Reading a nanobody interface on MMS19, one mutation at a time

The target here is a stretch of the MMS19 nucleotide excision repair protein from a Cunninghamellaceae fungus, and the binder is a nanobody. Every pose and every outcome below comes from a model's computed judgement of the interface, and nothing was measured in a lab. Residues are numbered sequentially along each chain.

Target sequence: MATTEAPEVIADNVQSLIPALLKLLEPEEKNAMNVRIATLKCLAQFPSSVSRDVLLPYAVYVTKQLGRTLDDKKRLVRKEAVDCRGKWFTITA
Starting nanobody: QVQLQESGGGLVQAGGSLRLSCAASGSISSFPIMGWYRQAPGKQREFVAISIGSILTEAGSVKGRFTISRDNAKNTVYLQMNSLEPEDTAVYYCNVRVGDDSYWGQGTQVTVSA

Predicted structure:
Amino acid sequence: MATTEAPEVIADNVQSLIPALLKLLEPEEKNAMNVRIATLKCLAQFPSSVSRDVLLPYAVYVTKQLGRTLDDKKRLVRKEAVDCRGKWFTITA
Amino acid sequence: QVQLQESGGGLVQAGGSLRLSCAASGSISSFPIMGWYRQAPGKQREFVAISIGSILTEAGSVKGRFTISRDNAKNTVYLQMNSLEPEDTAVYYCNVRVGDDSYWGQGTQVTVSA
């Protein structure tokens, strides 16, 4: 189920939210597949929901960290990671 | 510092229902990540459900029977547990993540008798 957050809520909290979301994806956390997919869906909504200026400081960090998720053992997670990373690349393009 | 207050556990017969609540207070952003985990005796703690903003998801083993919801105004997350089975017997823990920090409740016992 897709989520829609008010853009100002995301913008006001990116500093704490982005690290929290990326931590959920770390292999050492051993989170369930559903958690990893939900996390990627949340991150994927940021580029279309929040201004580029707010996200630009995080874009390289996010896309770099998402690179590890491209090697996830579950195909569905890898598919979500590709989609999410592609959307974040539009911030730096 | 974040404080968690869990409630709603107890003893129920198989087929019954319970609703767990977890209210978070203290130094919380307006977009916390909140969820439920459980641990049965002799087993590792396992994921039950999580709210990542408006994204709500439940573990496959409980999907259809358990539903997570939240009230952002109260920083409260709920777990509605229906069609309970003895295998659901465990201590249920609330978890809140703020940035790199993770906070756990003390746990609430859920016991499902045959």

The starting design sat against a mostly helical surface of the target. In CDR1, Phe31 lay against the target's Glu5, Val9, Asn13 and Leu17, Ile33 covered Ala20, Leu21 and Leu24, and Ser30 hydrogen-bonded to Asn13. In CDR2, Ile50 met Val35, Ile52 met Ala38, Thr39 and Cys42, and Ile55 met Ala38, Lys41 and Cys42. Ser54 touched Thr3 and hydrogen-bonded to Glu5, while Thr57 rested on Asn34. Framework Phe47 sat on Ala32 and Val35. In CDR3, Arg97 lay along Leu24 and formed a salt bridge with Glu29. This was the first baseline.

The first variant carried Thr57His, in CDR2, and the predicted effect was strongly negative. Thr57 had been a small side chain against the target's Asn34. With histidine there, the model no longer settled on a trustworthy pose, so there are no new contacts to read. The larger ring may simply fit poorly in that spot. The baseline was unchanged.

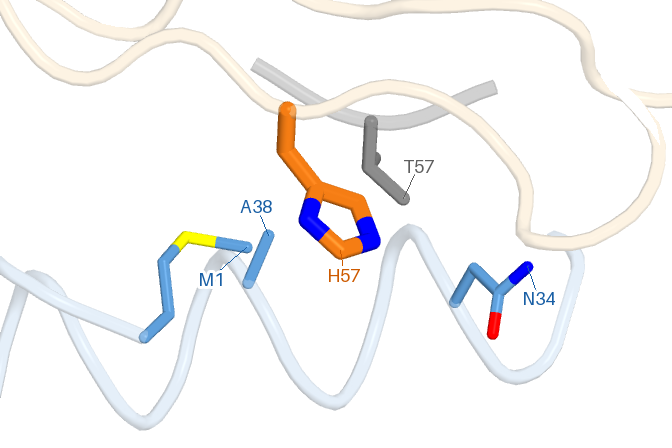
Close-up of Thr57His, with the old side chain in gray, the new one in orange and the target's Met1, Asn34 and Ala38 in blue. Dashes in these pictures mark polar contacts in a single prediction; some don't hold up in repeat predictions, and the text doesn't count them.

Next came Gly53Leu, also in CDR2, with a strongly positive predicted effect. Gly53 has no side chain and made only slight contact with the target's Glu5, whereas Leu53 reached Glu5, Leu17 and Cys42. Some CDR1 contacts were lost, including the Ser30 hydrogen bond to Asn13, and Gly99 gained a backbone-to-backbone hydrogen bond with Ala20. The likely gain is greasy surface placed against Leu17 and Cys42. This variant became the baseline.

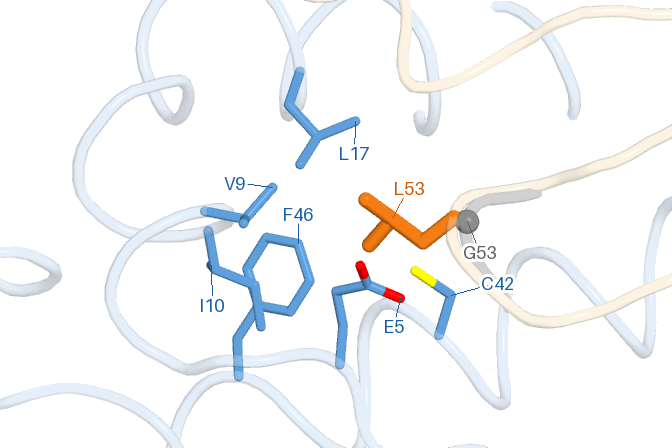
Close-up of Gly53Leu, with the target's Glu5, Val9, Ile10, Leu17, Cys42 and Phe46 drawn.

A triple variant, Ile50Phe + Ser54Thr + Arg97Lys, had a strongly negative predicted effect. In the baseline, Ile50 touched the target's Val35, Ser54 hydrogen-bonded to Glu5 through both backbone and side chain, and Arg97 held Leu24 and Glu29. No reliable pose came back for the variant. Lysine keeps the positive charge at 97, so loss of charge cannot be the explanation, and the three mutations cannot be told apart. The baseline stood.

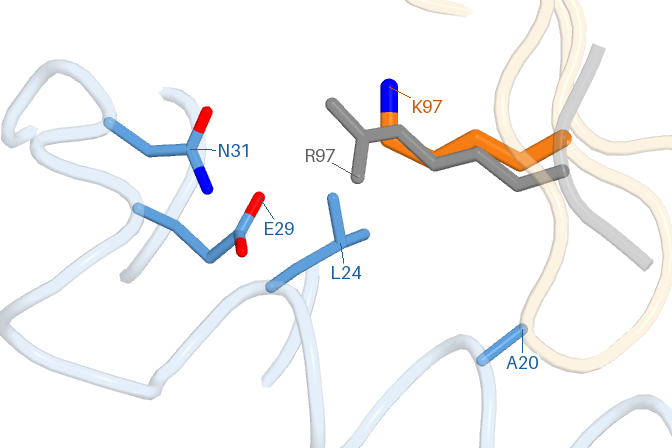
Close-up of Arg97Lys, with the target's Ala20, Leu24, Glu29 and Asn31 drawn.

For Ile52His + Glu58Leu + Arg97Trp, the predicted effect was also strongly negative. Ile52 had been buried against the target's Leu24, Ala38, Thr39 and Cys42, Glu58 had given a backbone hydrogen bond to Asn34, and Arg97 had paired with Glu29. The model again found no dependable arrangement. Tryptophan cannot form a salt bridge and histidine is a more polar fit for a greasy patch, so either could have contributed, but the trial doesn't separate them. The baseline was kept.

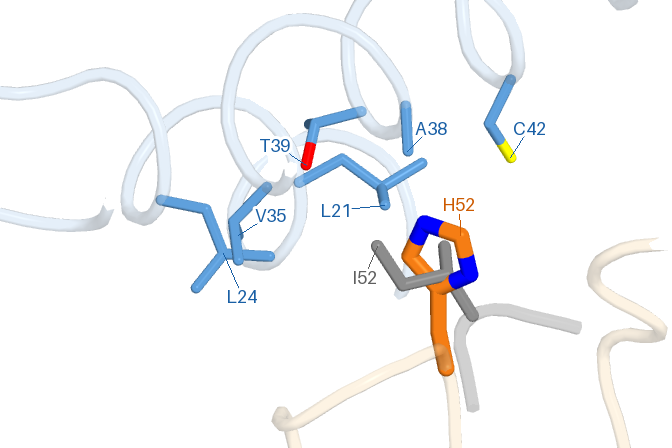
Close-up of Ile52His, with the target's Leu21, Leu24, Val35, Ala38, Thr39 and Cys42 drawn.

Asp100Glu, in CDR3, gave a plainly positive predicted effect. The contacts hardly explain it: both the old aspartate and the new glutamate only grazed the target's Pro19 and Lys23. Glutamate keeps the negative charge and is a little longer, which may suit a neighborhood containing a lysine, though that is a tentative reading. The variant was carried forward as the new baseline.

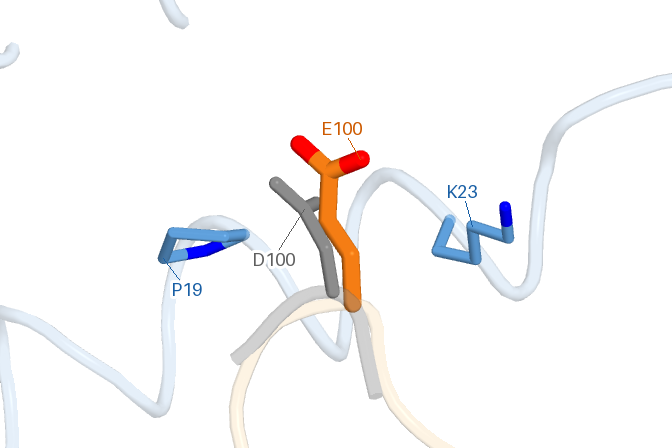
Close-up of Asp100Glu, with the target's Pro19 and Lys23 drawn.

With Pro32Asp + Leu53Pro + Thr57Val, the predicted effect was plainly negative. Pro32 in CDR1 had touched the target's Asn13 and Leu17, and Asp32 kept only Asn13. Leu53 had reached Glu5, Ile10, Leu17 and Cys42, and Pro53 kept only the last two. Val57 met Asn34 more firmly than Thr57 had. Ser30 regained its hydrogen bond to Asn13, and Ile50 gained Leu24 and Val35, yet none of this rescued the variant. Less greasy contact around Leu17 is a plausible cause, with the blame unassigned among the three. The baseline did not move.

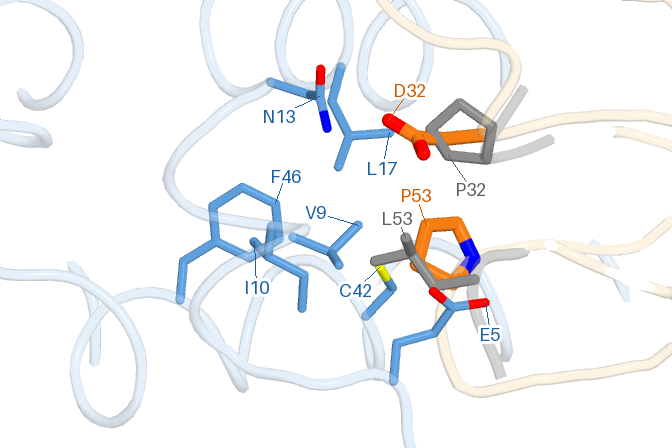
Close-up of Leu53Pro and Pro32Asp, with the target's Glu5, Val9, Ile10, Asn13, Leu17, Cys42 and Phe46 drawn.

Ile55Val, a trim of one carbon in CDR2, had a plainly negative predicted effect. Ile55 had touched the target's Thr3, Ala38, Lys41 and Cys42, while Val55 held on to Ala38 and Cys42 alone. Leu53 picked up Phe46 in the process. The shorter side chain probably covered too little surface with leucine next door at 53. The baseline kept Ile55.

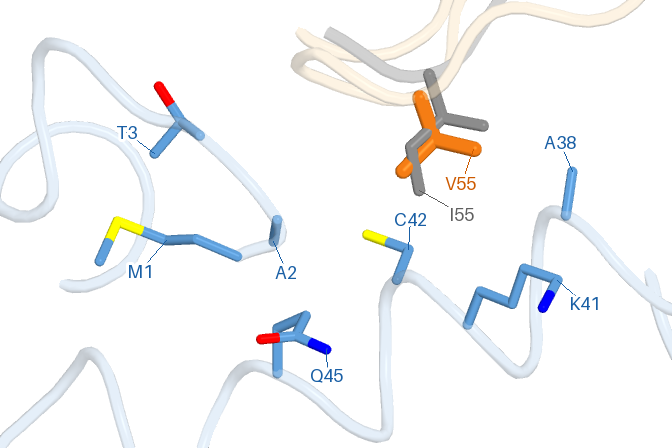
Close-up of Ile55Val, with the target's Met1, Ala2, Thr3, Ala38, Lys41, Cys42 and Gln45 drawn.

The predicted effect of Glu58Tyr was close to neutral. Position 58 meets the target's Asn34 through a backbone hydrogen bond, and that bond survived the change. Pro32 lost its contact with Asn13, and Gly99 lost a backbone-to-backbone hydrogen bond with Ser16. Since the side chain itself isn't what touches the target, a swap there would be expected to matter little. The baseline was retained.

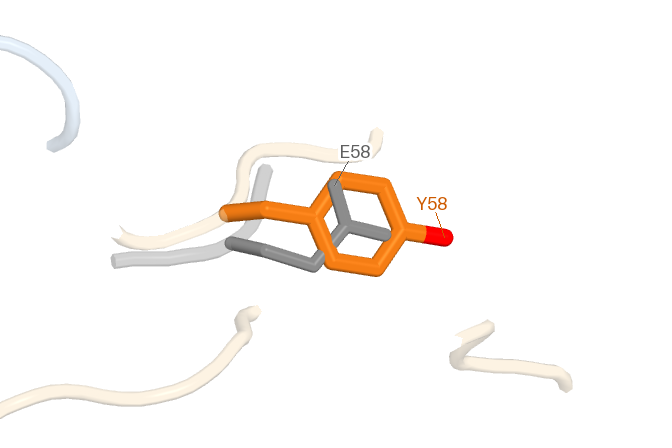
Close-up of Glu58Tyr, where no target residue is close enough to be drawn.

Ser30Arg + Ile33Leu + Ile50Tyr turned out plainly negative in predicted effect. Arg30 brushed the target's Glu5, Val9 and Asn13, where Ser30 had only grazed Asn13. Leu33 met Ala20 and Leu21 but gave up Leu17 and Leu24, and Tyr50 lost the light touch Ile50 had on Val35. Phe47 gained Ala32, and Pro32 lost Asn13. Weaker greasy contact from positions 33 and 50 may be the reason, though the mutations were not tested apart here. The baseline held.

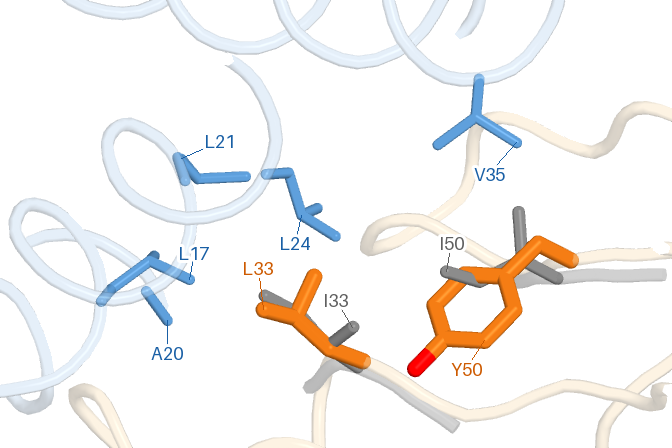
Close-up of Ile33Leu and Ile50Tyr, with the target's Leu17, Ala20, Leu21, Leu24 and Val35 drawn.

Leu53Val + Thr57Tyr + Glu100Tyr came out near neutral, but by a different route, because the nanobody took up a different pose. Val53 now met the target's Leu24. Tyr57 lay on Asn13 and Leu17 and hydrogen-bonded to Ser16 and to the backbone of Leu17. Tyr100 touched Gln45 and hydrogen-bonded to Ser48. New contacts seem to have roughly replaced the old ones, so this says little about any one mutation in the original pose. The baseline remained.

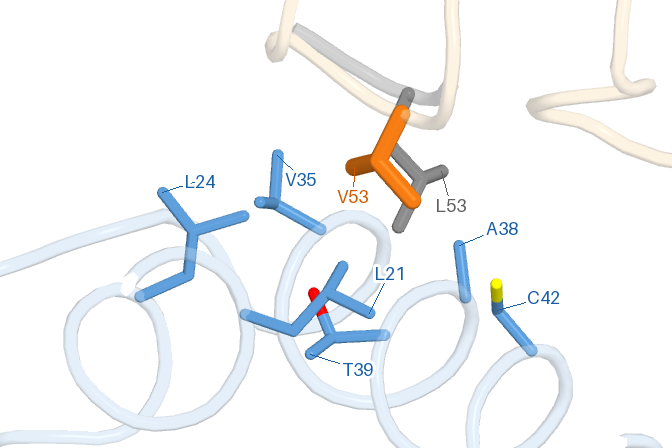
Close-up of Leu53Val, with the old binder laid onto the new pose and the target's Leu21, Leu24, Val35, Ala38, Thr39 and Cys42 drawn.

Ile28Thr + Leu53Val + Ile55Val had a plainly positive predicted effect. Residue 28, in CDR1, had no steady contact with the target before or after. Val53 met Ala6, Val9, Leu17 and Cys42, in place of leucine's Glu5, Ile10, Leu17 and Cys42. Val55 kept Ala38 and Cys42 but dropped Thr3 and Lys41, and Gly99 lost its bond with Ser16. Val53 now had only greasy or small neighbors, which may have helped, but the credit belongs to the set. This variant became the baseline.

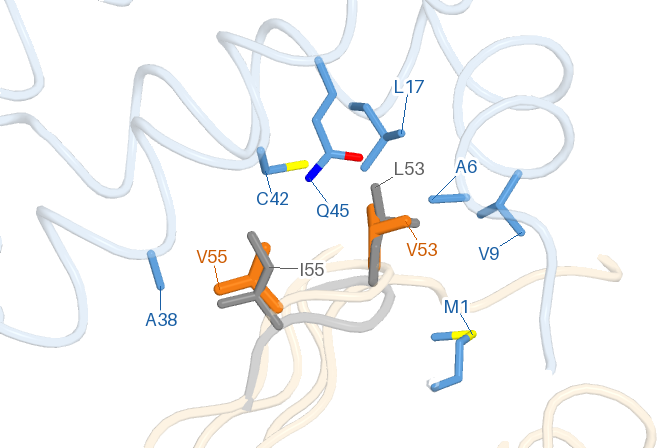
Close-up of Leu53Val and Ile55Val, with the target's Met1, Ala6, Val9, Leu17, Ala38, Cys42 and Gln45 drawn.

Val53Tyr, on its own, was strongly negative in predicted effect. Tyr53 touched the target's Glu5 and Leu17 but lost Ala6, Val9 and Cys42. Ile33 exchanged Leu17 for Ala20, Glu100 gained Lys23, and Pro32 lost Asn13. A large ring with a polar end probably suits this greasy spot less well than a compact aliphatic chain. The baseline kept Val53.

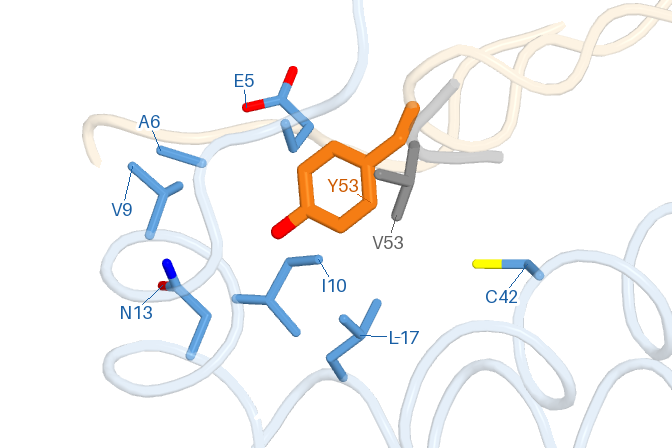
Close-up of Val53Tyr, with the target's Glu5, Ala6, Val9, Ile10, Asn13, Leu17 and Cys42 drawn.

Ser30Glu also had a strongly negative predicted effect. Ser30 had only grazed the target's Asn13. Glu30 made a hydrogen bond to that residue, but it also placed a negative charge close to Asp12, and the whole pose shifted. Repulsion between the like charges is the likely reason one extra hydrogen bond did not pay. The baseline was not replaced.

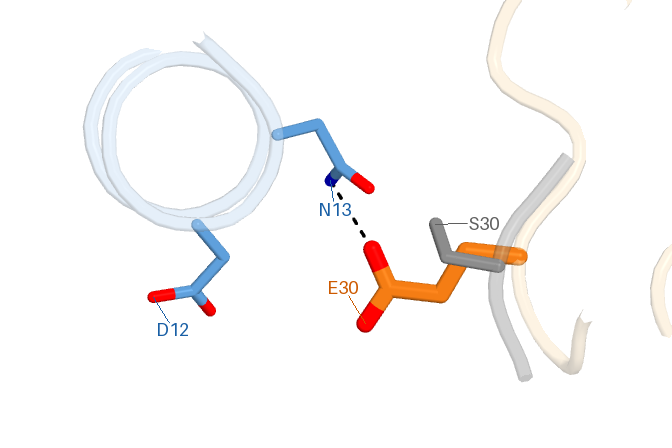
Close-up of Ser30Glu, with the target's Asp12 and Asn13 drawn.

At the same position, Ser30Arg was about neutral in predicted effect. Arg30 lightly touched the target's Thr4, Val9 and Asn13, while Pro32 lost Asn13 and Ile33 lost Leu21. A positive charge avoids the clash with Asp12, but such loose contacts would not be expected to add much. The baseline stayed with serine.

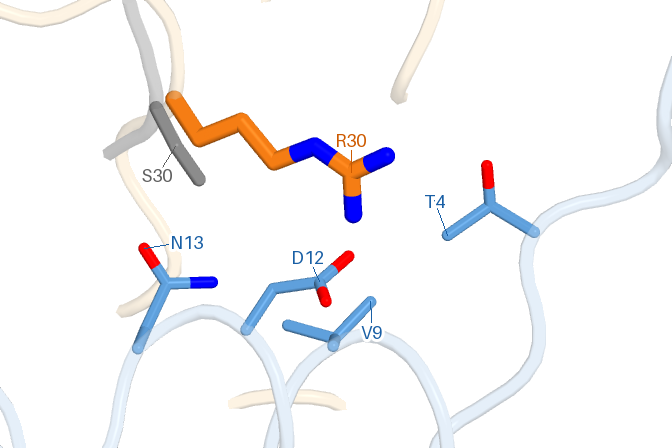
Close-up of Ser30Arg, with the target's Thr4, Val9, Asp12 and Asn13 drawn.

Leu56Trp, in CDR2, made almost no difference to the prediction. Neither Leu56 nor Trp56 had a steady contact with the target. Ser30 gained a hydrogen bond to Asn13 and Thr57 gained Val35, without a visible benefit. A side chain that doesn't engage the target has little to offer, whatever its size. The baseline was left alone.

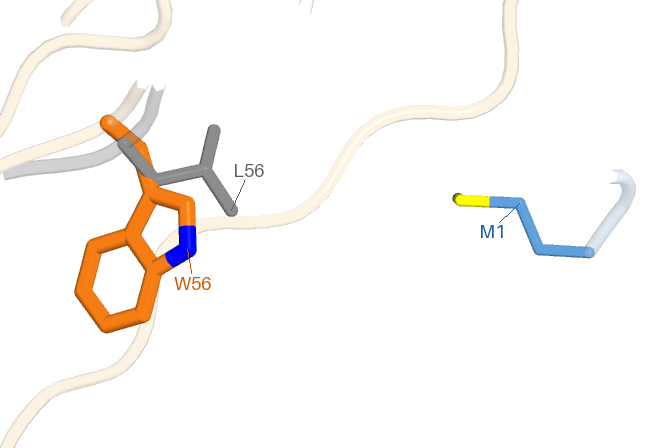
Close-up of Leu56Trp, with the target's Met1 drawn.

The predicted effect of Val55Ile was likewise about neutral. Ile55 kept the target's Ala38 and Cys42 and regained Lys41, and Thr57 gained a hydrogen bond to Asn34. With valine at 53, the extra carbon at 55 no longer seemed to matter, and the contacts don't show why. The baseline kept Val55.

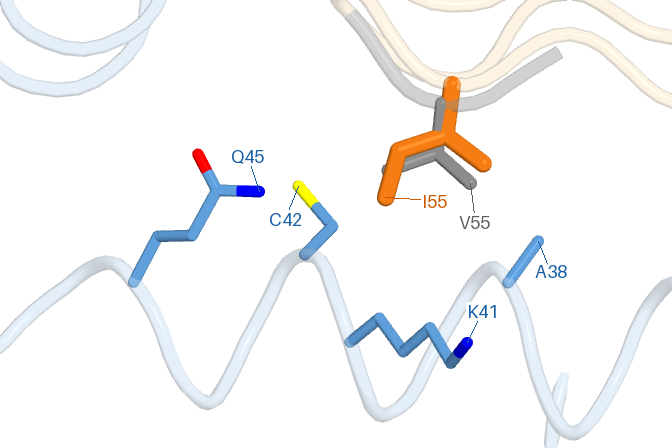
Close-up of Val55Ile, with the target's Ala38, Lys41, Cys42 and Gln45 drawn.

Gly99Asn, in CDR3, barely shifted the prediction either. Gly99 had offered a backbone-to-backbone hydrogen bond with the target's Ala20. Asn99 kept it and added contact with Ser16. The main interaction here belongs to the backbone, which likely explains why the new side chain was tolerated. The baseline was unaltered.

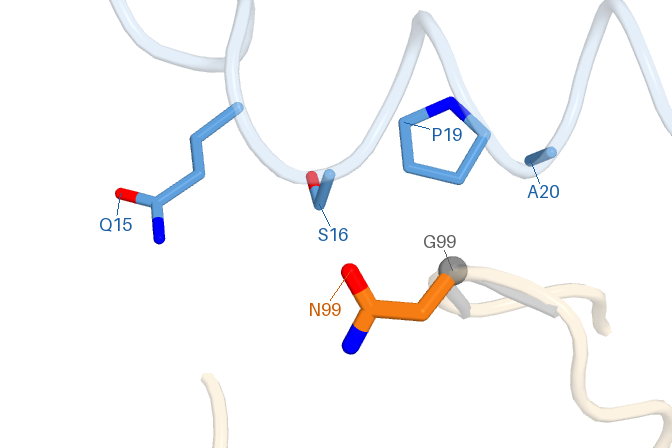
Close-up of Gly99Asn, with the target's Gln15, Ser16, Pro19 and Ala20 drawn.

Thr28Ile + Val55Pro + Arg97Glu was strongly negative in predicted effect. Residue 28 still had no steady contact, and Pro55 lost Ala38 and Cys42. Glu97 gave up Leu24 and Glu29 and formed a salt bridge with the target's Lys23 instead. The pose shifted: Phe31 gained Val9 and Asn13, Glu100 gained a backbone hydrogen bond to Lys23, Pro32 lost Asn13 and Leu17, and Ile33 lost Leu17. Reversing the charge that had faced Glu29 is a likely contributor, but not an isolated one. The baseline survived.

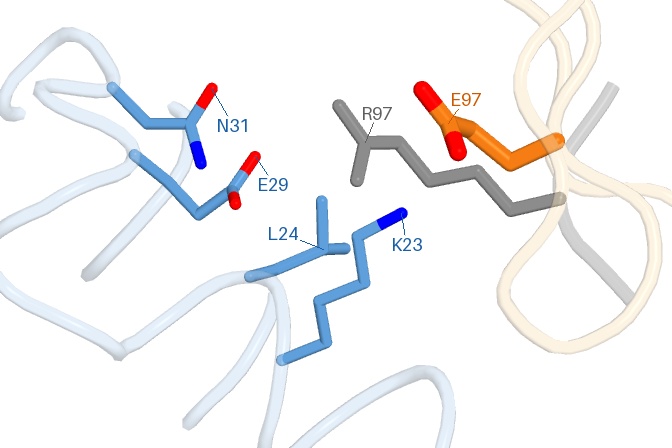
Close-up of Arg97Glu, with the target's Lys23, Leu24, Glu29 and Asn31 drawn.

That leaves the Ile28Thr + Leu53Val + Ile55Val variant as the best overall. Against the starting design it carries Ile28Thr, Gly53Val, Ile55Val and Asp100Glu, and its combined predicted effect was strongly positive, with a confident modelled interface.

Best design: QVQLQESGGGLVQAGGSLRLSCAASGSTSSFPIMGWYRQAPGKQREFVAISIVSVLTEAGSVKGRFTISRDNAKNTVYLQMNSLEPEDTAVYYCNVRVGEDSYWGQGTQVTVSA

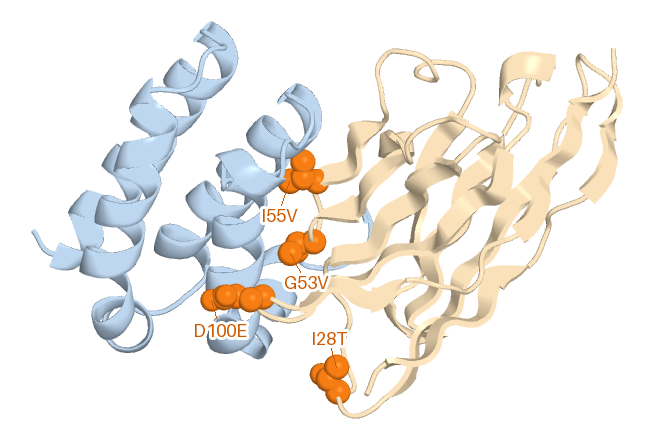
The whole final complex, with the target in pale blue, the binder in pale orange and the side chains that differ from the start as orange spheres.

What this target wants, as far as the predictions go, is a compact greasy face on the nanobody. Position 53 matters most clearly: leucine was far better than glycine, valine did well as part of a set, and tyrosine in valine's place was strongly disfavored. Ile33, Ile50 and Ile52 line the same greasy strip, from Leu17 and Leu24 to Val35, Ala38 and Cys42, and every variant that changed them fared worse, though always alongside other mutations. Position 55 accepts isoleucine or valine when 53 is valine, but favored isoleucine when 53 was leucine.

Arg97 faces Glu29 and lies on Leu24. Lysine, tryptophan and glutamate there all appeared in strongly negative variants, never alone, so keeping arginine is the cautious choice. At position 30, avoid a negative charge near Asp12; serine and arginine looked equivalent. A small Thr57 beside Asn34 is favored over histidine, while tyrosine there came with a different pose. Glutamate at 100 was preferred to aspartate for reasons the contacts leave open. Positions 58 and 99 work through their backbones and tolerated the single side-chain swaps tried, and position 56, which has no steady contact, offered little to gain.